Biochemist: What surface does the binder cover? The target is a bacterial universal stress protein, and the binder is a 90-residue minibinder.

Target sequence: MEYKKALIIIRNKDYALDGMRSALGLAVENMYSYAHLLDTEIDKLDDNNQDRLEMLRDMEGEVYTNVQSNVDQNGLEFMSIEELGEKLREMDVIVPYGII

Starting binder: MIKLLRIKAAHKSEDGKRLNVIAEAEIDGKKSIVLAQYRKGKIKINGLAIEGMDPIDAMIYIHENYKKLAEEIVEAFDEELEELYDEFFR

Predicted starting complex, target first:
Amino acid sequence: MEYKKALIIIRNKDYALDGMRSALGLAVENMYSYAHLLDTEIDKLDDNNQDRLEMLRDMEGEVYTNVQSNVDQNGLEFMSIEELGEKLREMDVIVPYGII
Amino acid sequence: MIKLLRIKAAHKSEDGKRLNVIAEAEIDGKKSIVLAQYRKGKIKINGLAIEGMDPIDAMIYIHENYKKLAEEIVEAFDEELEELYDEFFR
């Protein structure tokens, strides 16, 4: 059975960690799951959230960002907004997250 | 018309006060994925994907219909969410 691909777009710092945790939740439910922190800076991940990022990556997911400090501080994968646009074409499900 | 199909995943929110829920639903006959935070009969819709609807249109739909969507989701999901919430917060 081919797994569906989902990407969660996060633009609200207040819900960023909840959004990233939800991407892991989708991965556990047999999806290829990704998140993108778009123009959204987060703090250094604590041990629990670092573990969750590693679990997501073990399931072939990833957390992307176009904010260099997120890459430098937390080892997230850089992806420009142009590259995000290309990635979205591959997704079966696109979830804007933290919009209210 | 909103119909709960199943709860895919749940976990405590980062602030520890609400239950994050990932659910499959049917909204007006279309399969949907709902990302929401639940606490004691109240729901906040954090994200929504609706089959056949582009994400920008889904954001507009949520914004324009938020109160009605939240009320219908709570009504459709309440029994399942209350039980699940009690498991995480007891």
């Amino acid at each position: 059975m081919e797994y569906k691909k989902a990407l969660i777009i996060i633009r609200n710092k207040d819900y960023a960690l909840d959004g990233m945790r939800s991407a892991l939740g989708l991965a556990v439910e047999n999806m290829y799951s990704y998140a993108h922190l778009l123009d959204t800076e987060i703090d250094k991940l604590d041990d629990n959230n670092q573990d969750r990022l590693e679990m997501l990556r073990d399931m072939e997911g990833e957390v992307y960002t176009n904010v260099q400090s997120n890459v430098d501080q937390n080892g997230l994968e850089f992806m420009s907004i142009e590259e995000l646009g290309e990635k979205l074409r591959e997704m079966d499900v696109i979830v804007p997250y933290g919009i209210i | 018309m909103i119909k709960l199909l199943r709860i895919k995943a749940a976990h405590k929110s980062e602030d520890g006060k609400r239950l994050n829920v990932i659910a499959e639903a049917e909204i007006d006959g279309k399969k949907s994925i709902v990302l929401a935070q639940y606490r004691k009969g109240k729901i906040k819709i954090n994200g929504l994907a609706i089959e056949g609807m582009d994400p920008i249109d889904a954001m507009i739909y949520i914004h324009e219909n938020y109160k009605k969507l939240a009320e219908e989701i709570v009504e459709a999901f309440d029994e399942e969410l209350e039980e699940l919430y009690d498991e995480f917060f007891r």

Structural biologist: It covers a helical face and the neighboring strand and tail. The target's helix runs from charged D18 and R21 past small S22 and G25 to L26, V28 and E29, with Y15 just before it. The strand and tail, V93 to I100, are largely hydrophobic. The binder lays its sheet across this surface and brings a helix against the tail. Nothing here is assayed: all structures and effects on binding are a model's predictions.

Biochemist: The first candidate changes G to M at position 47. What happens?

Structural biologist: It is predicted to be very harmful. The binder's G47, in its fourth strand, only grazes the target's V95, P96 and Y97, and with methionine no reliable bound arrangement emerges. Probably the two chains lie too close here for a long side chain.

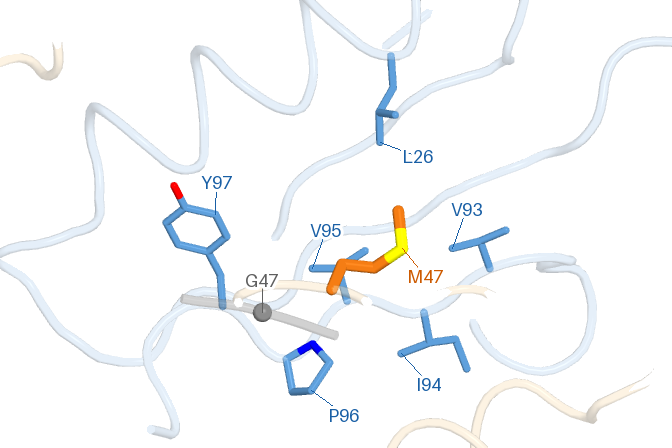
G to M at position 47 near target V95, P96 and Y97, with the old side chain gray, the new one orange and target residues blue. These views use one predicted model apiece and draw its polar contacts as dashes; the text follows the consensus of the predictions, so the two can differ.

Biochemist: What about N to E at position 20?

Structural biologist: Predicted affinity falls sharply. The binder's N20, in the second strand, hydrogen-bonds to the target's D18. Glutamate loses that bond and puts a negative charge beside another, so repulsion is a likely cause.

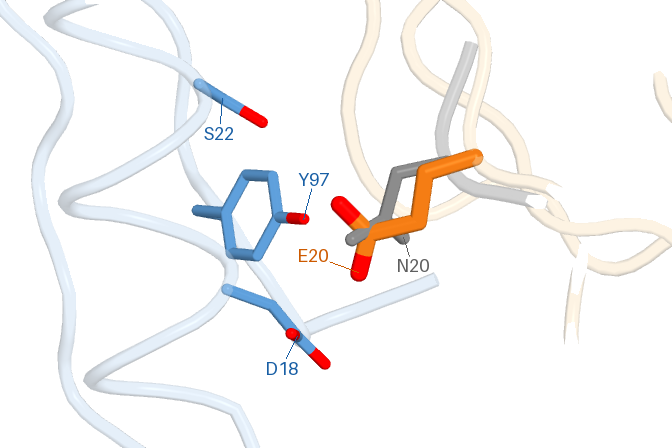
N to E at position 20, with target D18, S22 and Y97.

Biochemist: And A to H at position 9?

Structural biologist: Predicted affinity rises, and this becomes the running best. Alanine in the first strand hardly reaches the target's G25. Histidine rests against G25, V28 and E29 and hydrogen-bonds to E29, though the binder's R6 loses its salt bridge to that residue. The ring seems to fill space left open by the target's glycine.

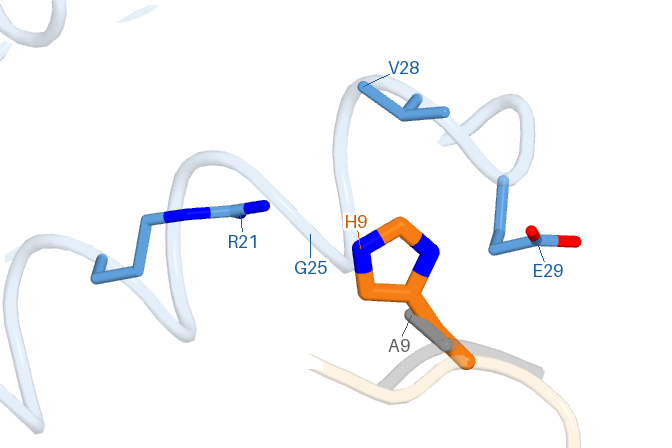
A to H at position 9, with target G25, V28 and E29.

Biochemist: With H9 carried forward, how does A to I at position 49 fare?

Structural biologist: It is expected to be a much weaker binder. Alanine in the fourth strand skims the target's V93 to V95. Isoleucine does press on V93, but the binder's I33 loses that contact, and the backbone hydrogen bond from binder N46 to target G98 disappears. The extra bulk may push the chains out of alignment.

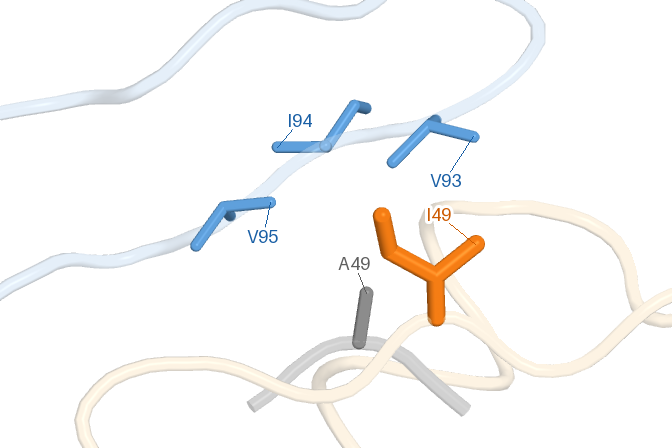
A to I at position 49, with target V93, I94 and V95.

Biochemist: What if E to M at position 14 comes with L to V at position 48?

Structural biologist: Predicted affinity decreases. The binder's loop residue E14 has a salt bridge to the target's R52 and a hydrogen bond to N49. Methionine gives up both, keeps the contacts with L17 and D18, and adds R21. At position 48, either residue only brushes the target's I94 to P96. This candidate cannot tell us which mutation is responsible.

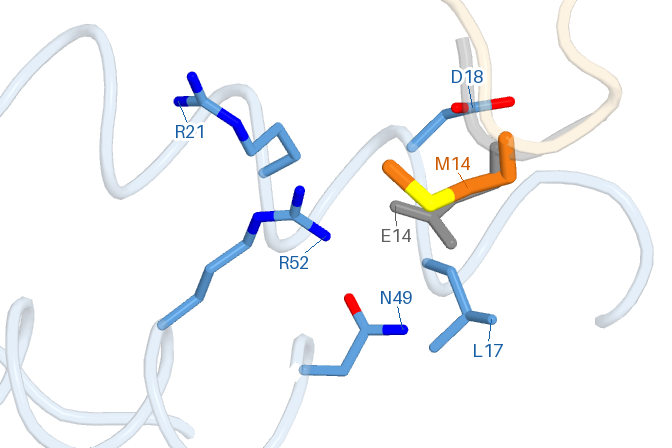
E to M at position 14, with target L17, D18, R21, N49 and R52.

Biochemist: And L to H at position 48?

Structural biologist: That is predicted to be harmful. Histidine makes as little contact as leucine, yet the binder's I22, P55 and I62 lose their packing against target S22, P96 and I99, respectively. Leucine may help hold the binder's own strand and helix in place.

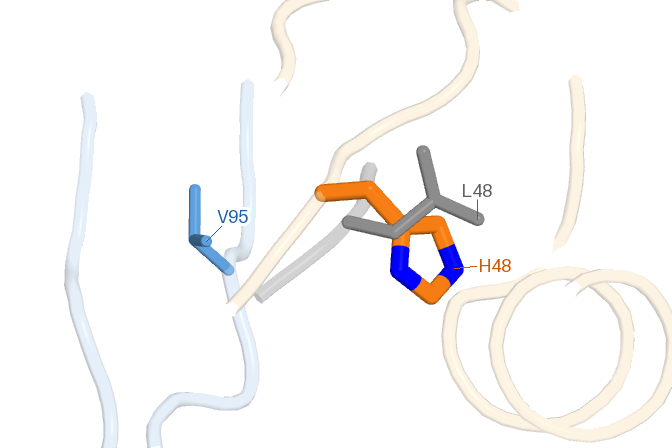
L to H at position 48, with target V95.

Biochemist: What does L to F at position 35 do?

Structural biologist: It is predicted to be harmless but no improvement, so it is not kept. Leucine in the third strand sits against the target's S22, V95 and Y97, and phenylalanine also reaches I8 and L26. However, the binder's P55 and M59 lose contacts with target P96 and I99, which may offset the gain.

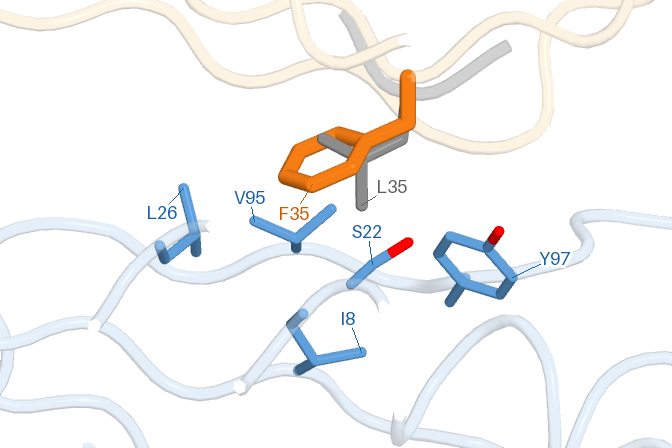
L to F at position 35, with target I8, S22, L26, V95 and Y97.

Biochemist: How about H to Q at position 11?

Structural biologist: Predicted affinity holds about steady, and H11 stays. Histidine lies against the target's R21 and S22, while glutamine keeps the R21 contact and hydrogen-bonds to its backbone. The binder's E14 switches its salt bridge from target R52 to R21. It looks like an even exchange of polar contacts.

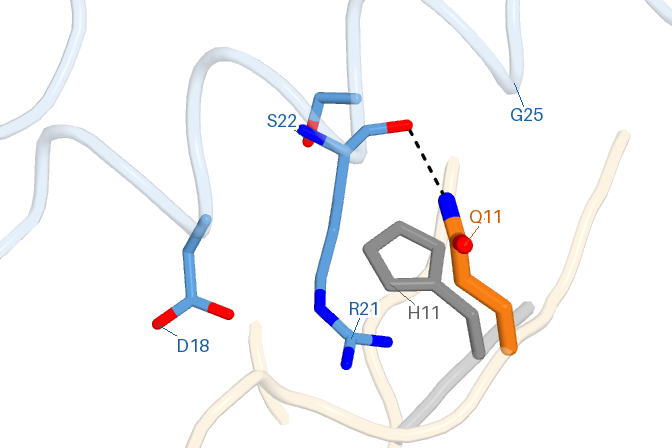
H to Q at position 11, with target R21 and S22.

Biochemist: And L to N at position 35?

Structural biologist: Predicted affinity falls steeply, and the model finds no convincing placement for the binder. Leucine and phenylalanine both offer a nonpolar surface to the target's V95 and Y97. Asparagine would presumably bury a polar amide there without suitable partners.

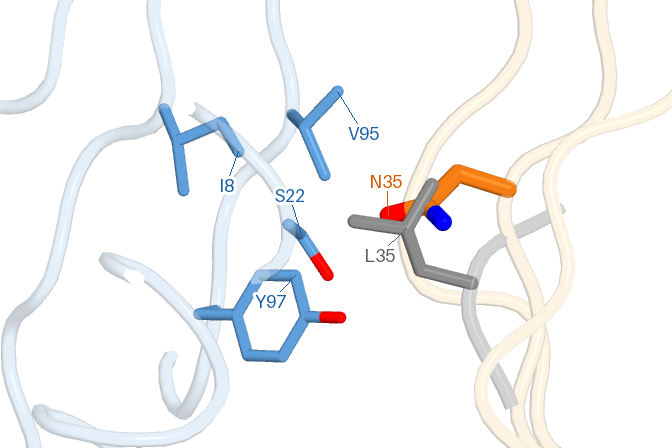
L to N at position 35, with target I8, S22, V95 and Y97.

Biochemist: What follows from H to T at position 9?

Structural biologist: That is predicted to be very harmful. Threonine still touches the target's E29 but loses the hydrogen bond, along with the contacts to G25 and V28. New salt bridges from binder R6 and K8 to E29 do not make up for it. Like alanine, threonine seems too short to span this patch.

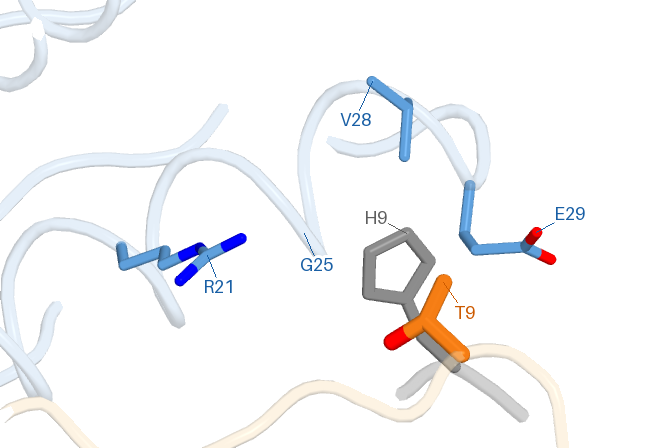
H to T at position 9, with target G25, V28 and E29.

Biochemist: What about L to V at position 48 by itself?

Structural biologist: Predicted affinity decreases greatly. Valine has no lasting target contact and the binder shifts, with its H9 leaving target V28 and its I33 leaving V93. That again suggests a structural role for leucine. It also means we cannot blame the earlier pair's loss on position 14, though the contacts do not explain why that pair suffers less.

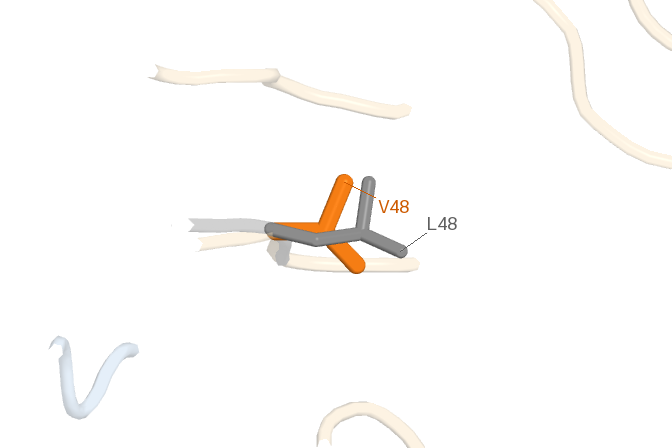
L to V at position 48, with the old binder laid onto the new pose and no target residue near enough to draw.

Biochemist: Suppose I to E at position 45 is combined with G to A at position 47?

Structural biologist: The candidate is expected to be a far weaker binder. Isoleucine scarcely meets the target's I100, whereas glutamate hydrogen-bonds to Y15, and the new alanine touches Y97. But the binder's K44 loses Y15 and its N46 stops packing against Y97. Crowding at position 47 would fit the methionine result, although the glutamate could equally be responsible.

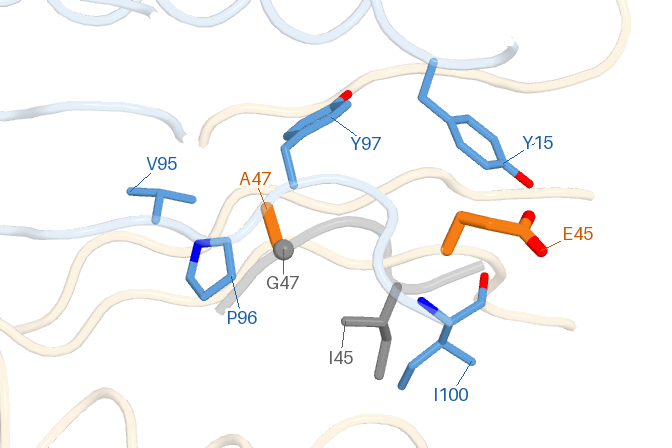
I to E at position 45 and G to A at position 47, with target Y15, Y97 and I100.

Biochemist: And Q to M at position 37?

Structural biologist: Predicted affinity increases, giving a new running best. Glutamine in the third strand contacts the target's Y15, and methionine lies against both Y15 and D18. A flexible, nonpolar side chain plausibly suits the tyrosine ring better, even though the binder's K44 loses its hydrogen bond to Y15.

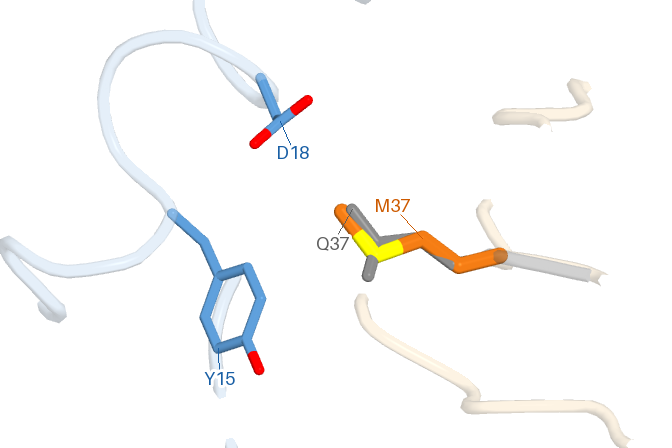
Q to M at position 37, with target Y15 and D18.

Biochemist: Now carrying H9 and M37, what does A to V at position 49 give?

Structural biologist: Predicted affinity falls a long way. Valine gains contact with the target's V93, as isoleucine does, while the binder's H9 loses its packing on V28 and E29 and its I62 leaves I99. Even a small branched side chain appears to disturb the wider fit.

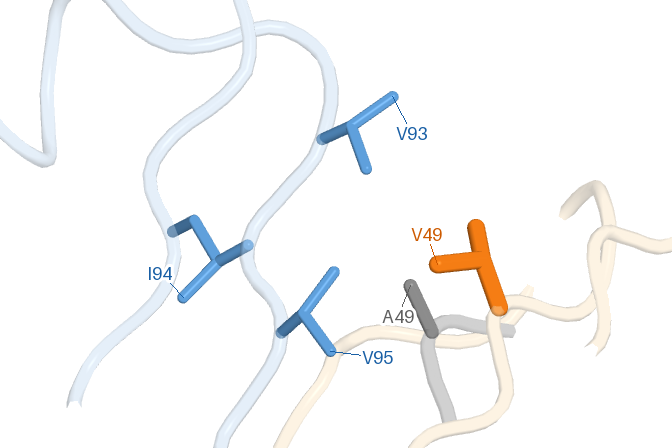
A to V at position 49, with target V93, I94 and V95.

Biochemist: How about L to F at position 35 together with N to Q at position 46?

Structural biologist: The pair is predicted to be helpful, and both join the running best. Phenylalanine adds the target's L26 to leucine's contacts. Glutamine gives up asparagine's hydrogen bond to Y97 but packs against both Y15 and Y97, keeping the backbone bond to G98. Phenylalanine alone makes little difference in the earlier background, so the benefit may depend on the combination.

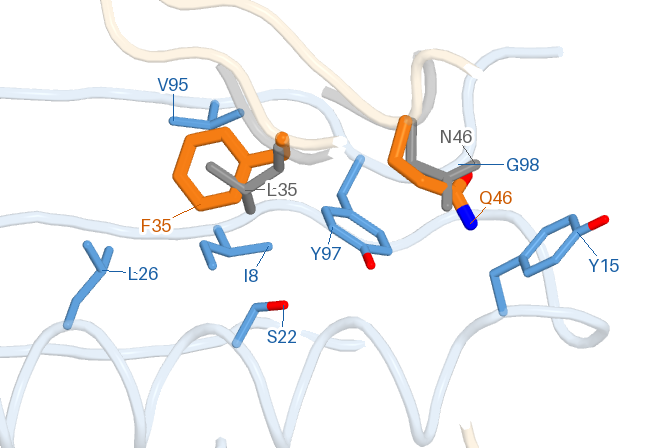
L to F at position 35 and N to Q at position 46, with target Y15, L26, V95, Y97 and G98.

Biochemist: From there, what about N to L at position 20 with Q to N at position 46?

Structural biologist: Predicted affinity decreases sharply. Leucine touches the target's D18 but cannot hydrogen-bond to it, leaving a nonpolar group beside a charge. Asparagine at 46 regains its bond to Y97 and loses Y15. I suspect position 20, given the glutamate result, but two things change at once.

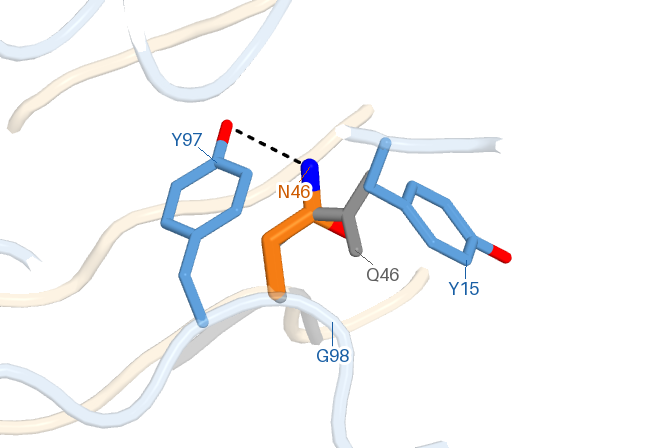
Q to N at position 46, with target Y15, Y97 and G98.

Biochemist: And R to Y at position 6 with Q to N at position 46?

Structural biologist: This is predicted to be harmless, with no gain, so the running best stands. Arginine by now only grazes the target's E29, and tyrosine makes no persistent contact. Position 46 makes the same trade as before. Its tolerance here points toward leucine at 20 as the previous candidate's problem, and cautions against crediting Q46 alone for the earlier gain.

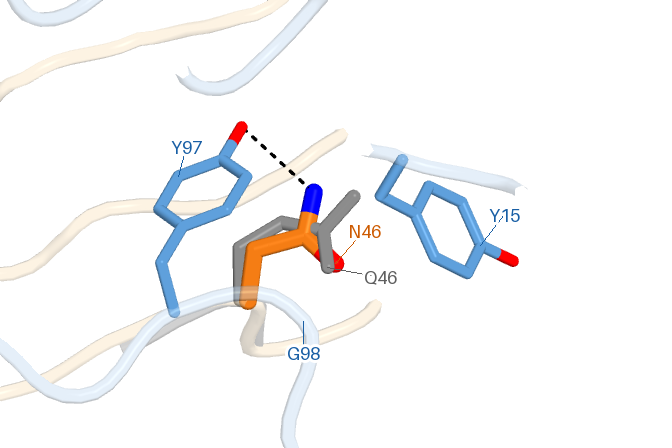
Q to N at position 46, shown beside target Y15, Y97 and G98.

Biochemist: What happens with E to N at position 14 and A to S at position 49?

Structural biologist: Predicted affinity is about unchanged, and neither is kept. Asparagine retains contact with the target's L17 and the backbone hydrogen bond to D18. It loses the links to N49 and R52, but also removes a negative charge near target D46, so those effects may cancel. Serine, like alanine, is small and just skims the target's V93 to V95.

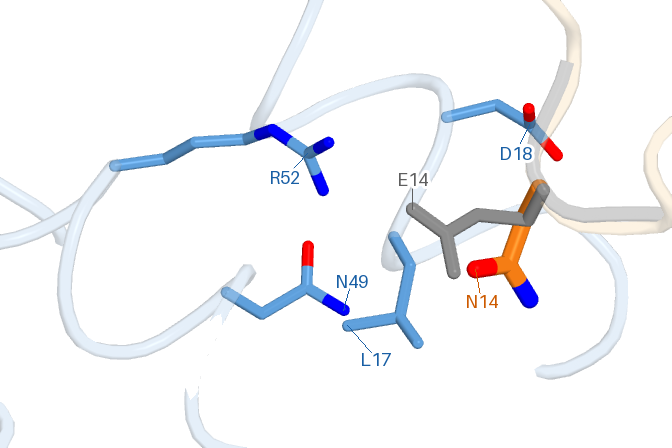
E to N at position 14, with target L17, D18, N49 and R52.

Biochemist: And M to I at position 59?

Structural biologist: It is predicted to be harmless, without improving on the running best. From the binder's helix, both side chains rest on the target's P96 and I99, so either nonpolar shape seems adequate.

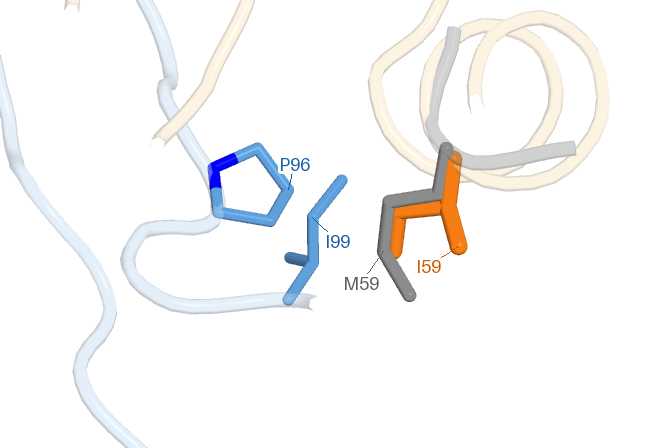
M to I at position 59, with target P96 and I99.

Biochemist: Which design is best overall?

Structural biologist: The one carrying H9, F35, M37 and Q46. It is expected to be a much stronger binder than the start, and its interface is predicted with confidence.

Final binder: MIKLLRIKHAHKSEDGKRLNVIAEAEIDGKKSIVFAMYRKGKIKIQGLAIEGMDPIDAMIYIHENYKKLAEEIVEAFDEELEELYDEFFR

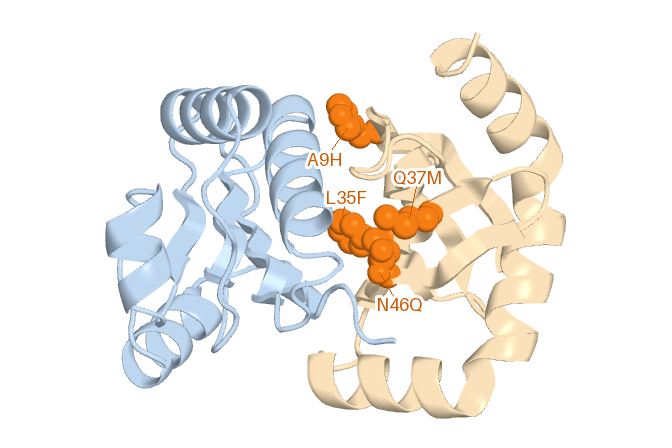
The final complex, with the target pale blue, the binder pale orange and side chains that differ from the start as orange spheres.

Biochemist: So what does this target want from a binder?

Structural biologist: The predictions favor a nonpolar center with well-matched edges. The binder needs a large hydrophobic residue at 35, against target S22, V95 and Y97, flanked in these models by its I22 and I33. Histidine at 9 covers target G25, V28 and E29, methionine at 37 suits Y15, and asparagine at 20 supplies a hydrogen bond to D18. Position 46 holds target G98 through its backbone, with glutamine alongside F35 in the best design. The binder's P55, M59, I62, H63 and Y66 cover the target's tail, while positions 6, 11, 14 and 59 tolerate some substitution.

The predictions also favor keeping the binder's glycine at 47, leucine at 48 and a small residue at 49, although all three make little contact. They argue against bulk at 47 or 49, a short side chain at 9, a polar amide at 35, and an acidic or probably a nonpolar residue at 20, beside the target's D18.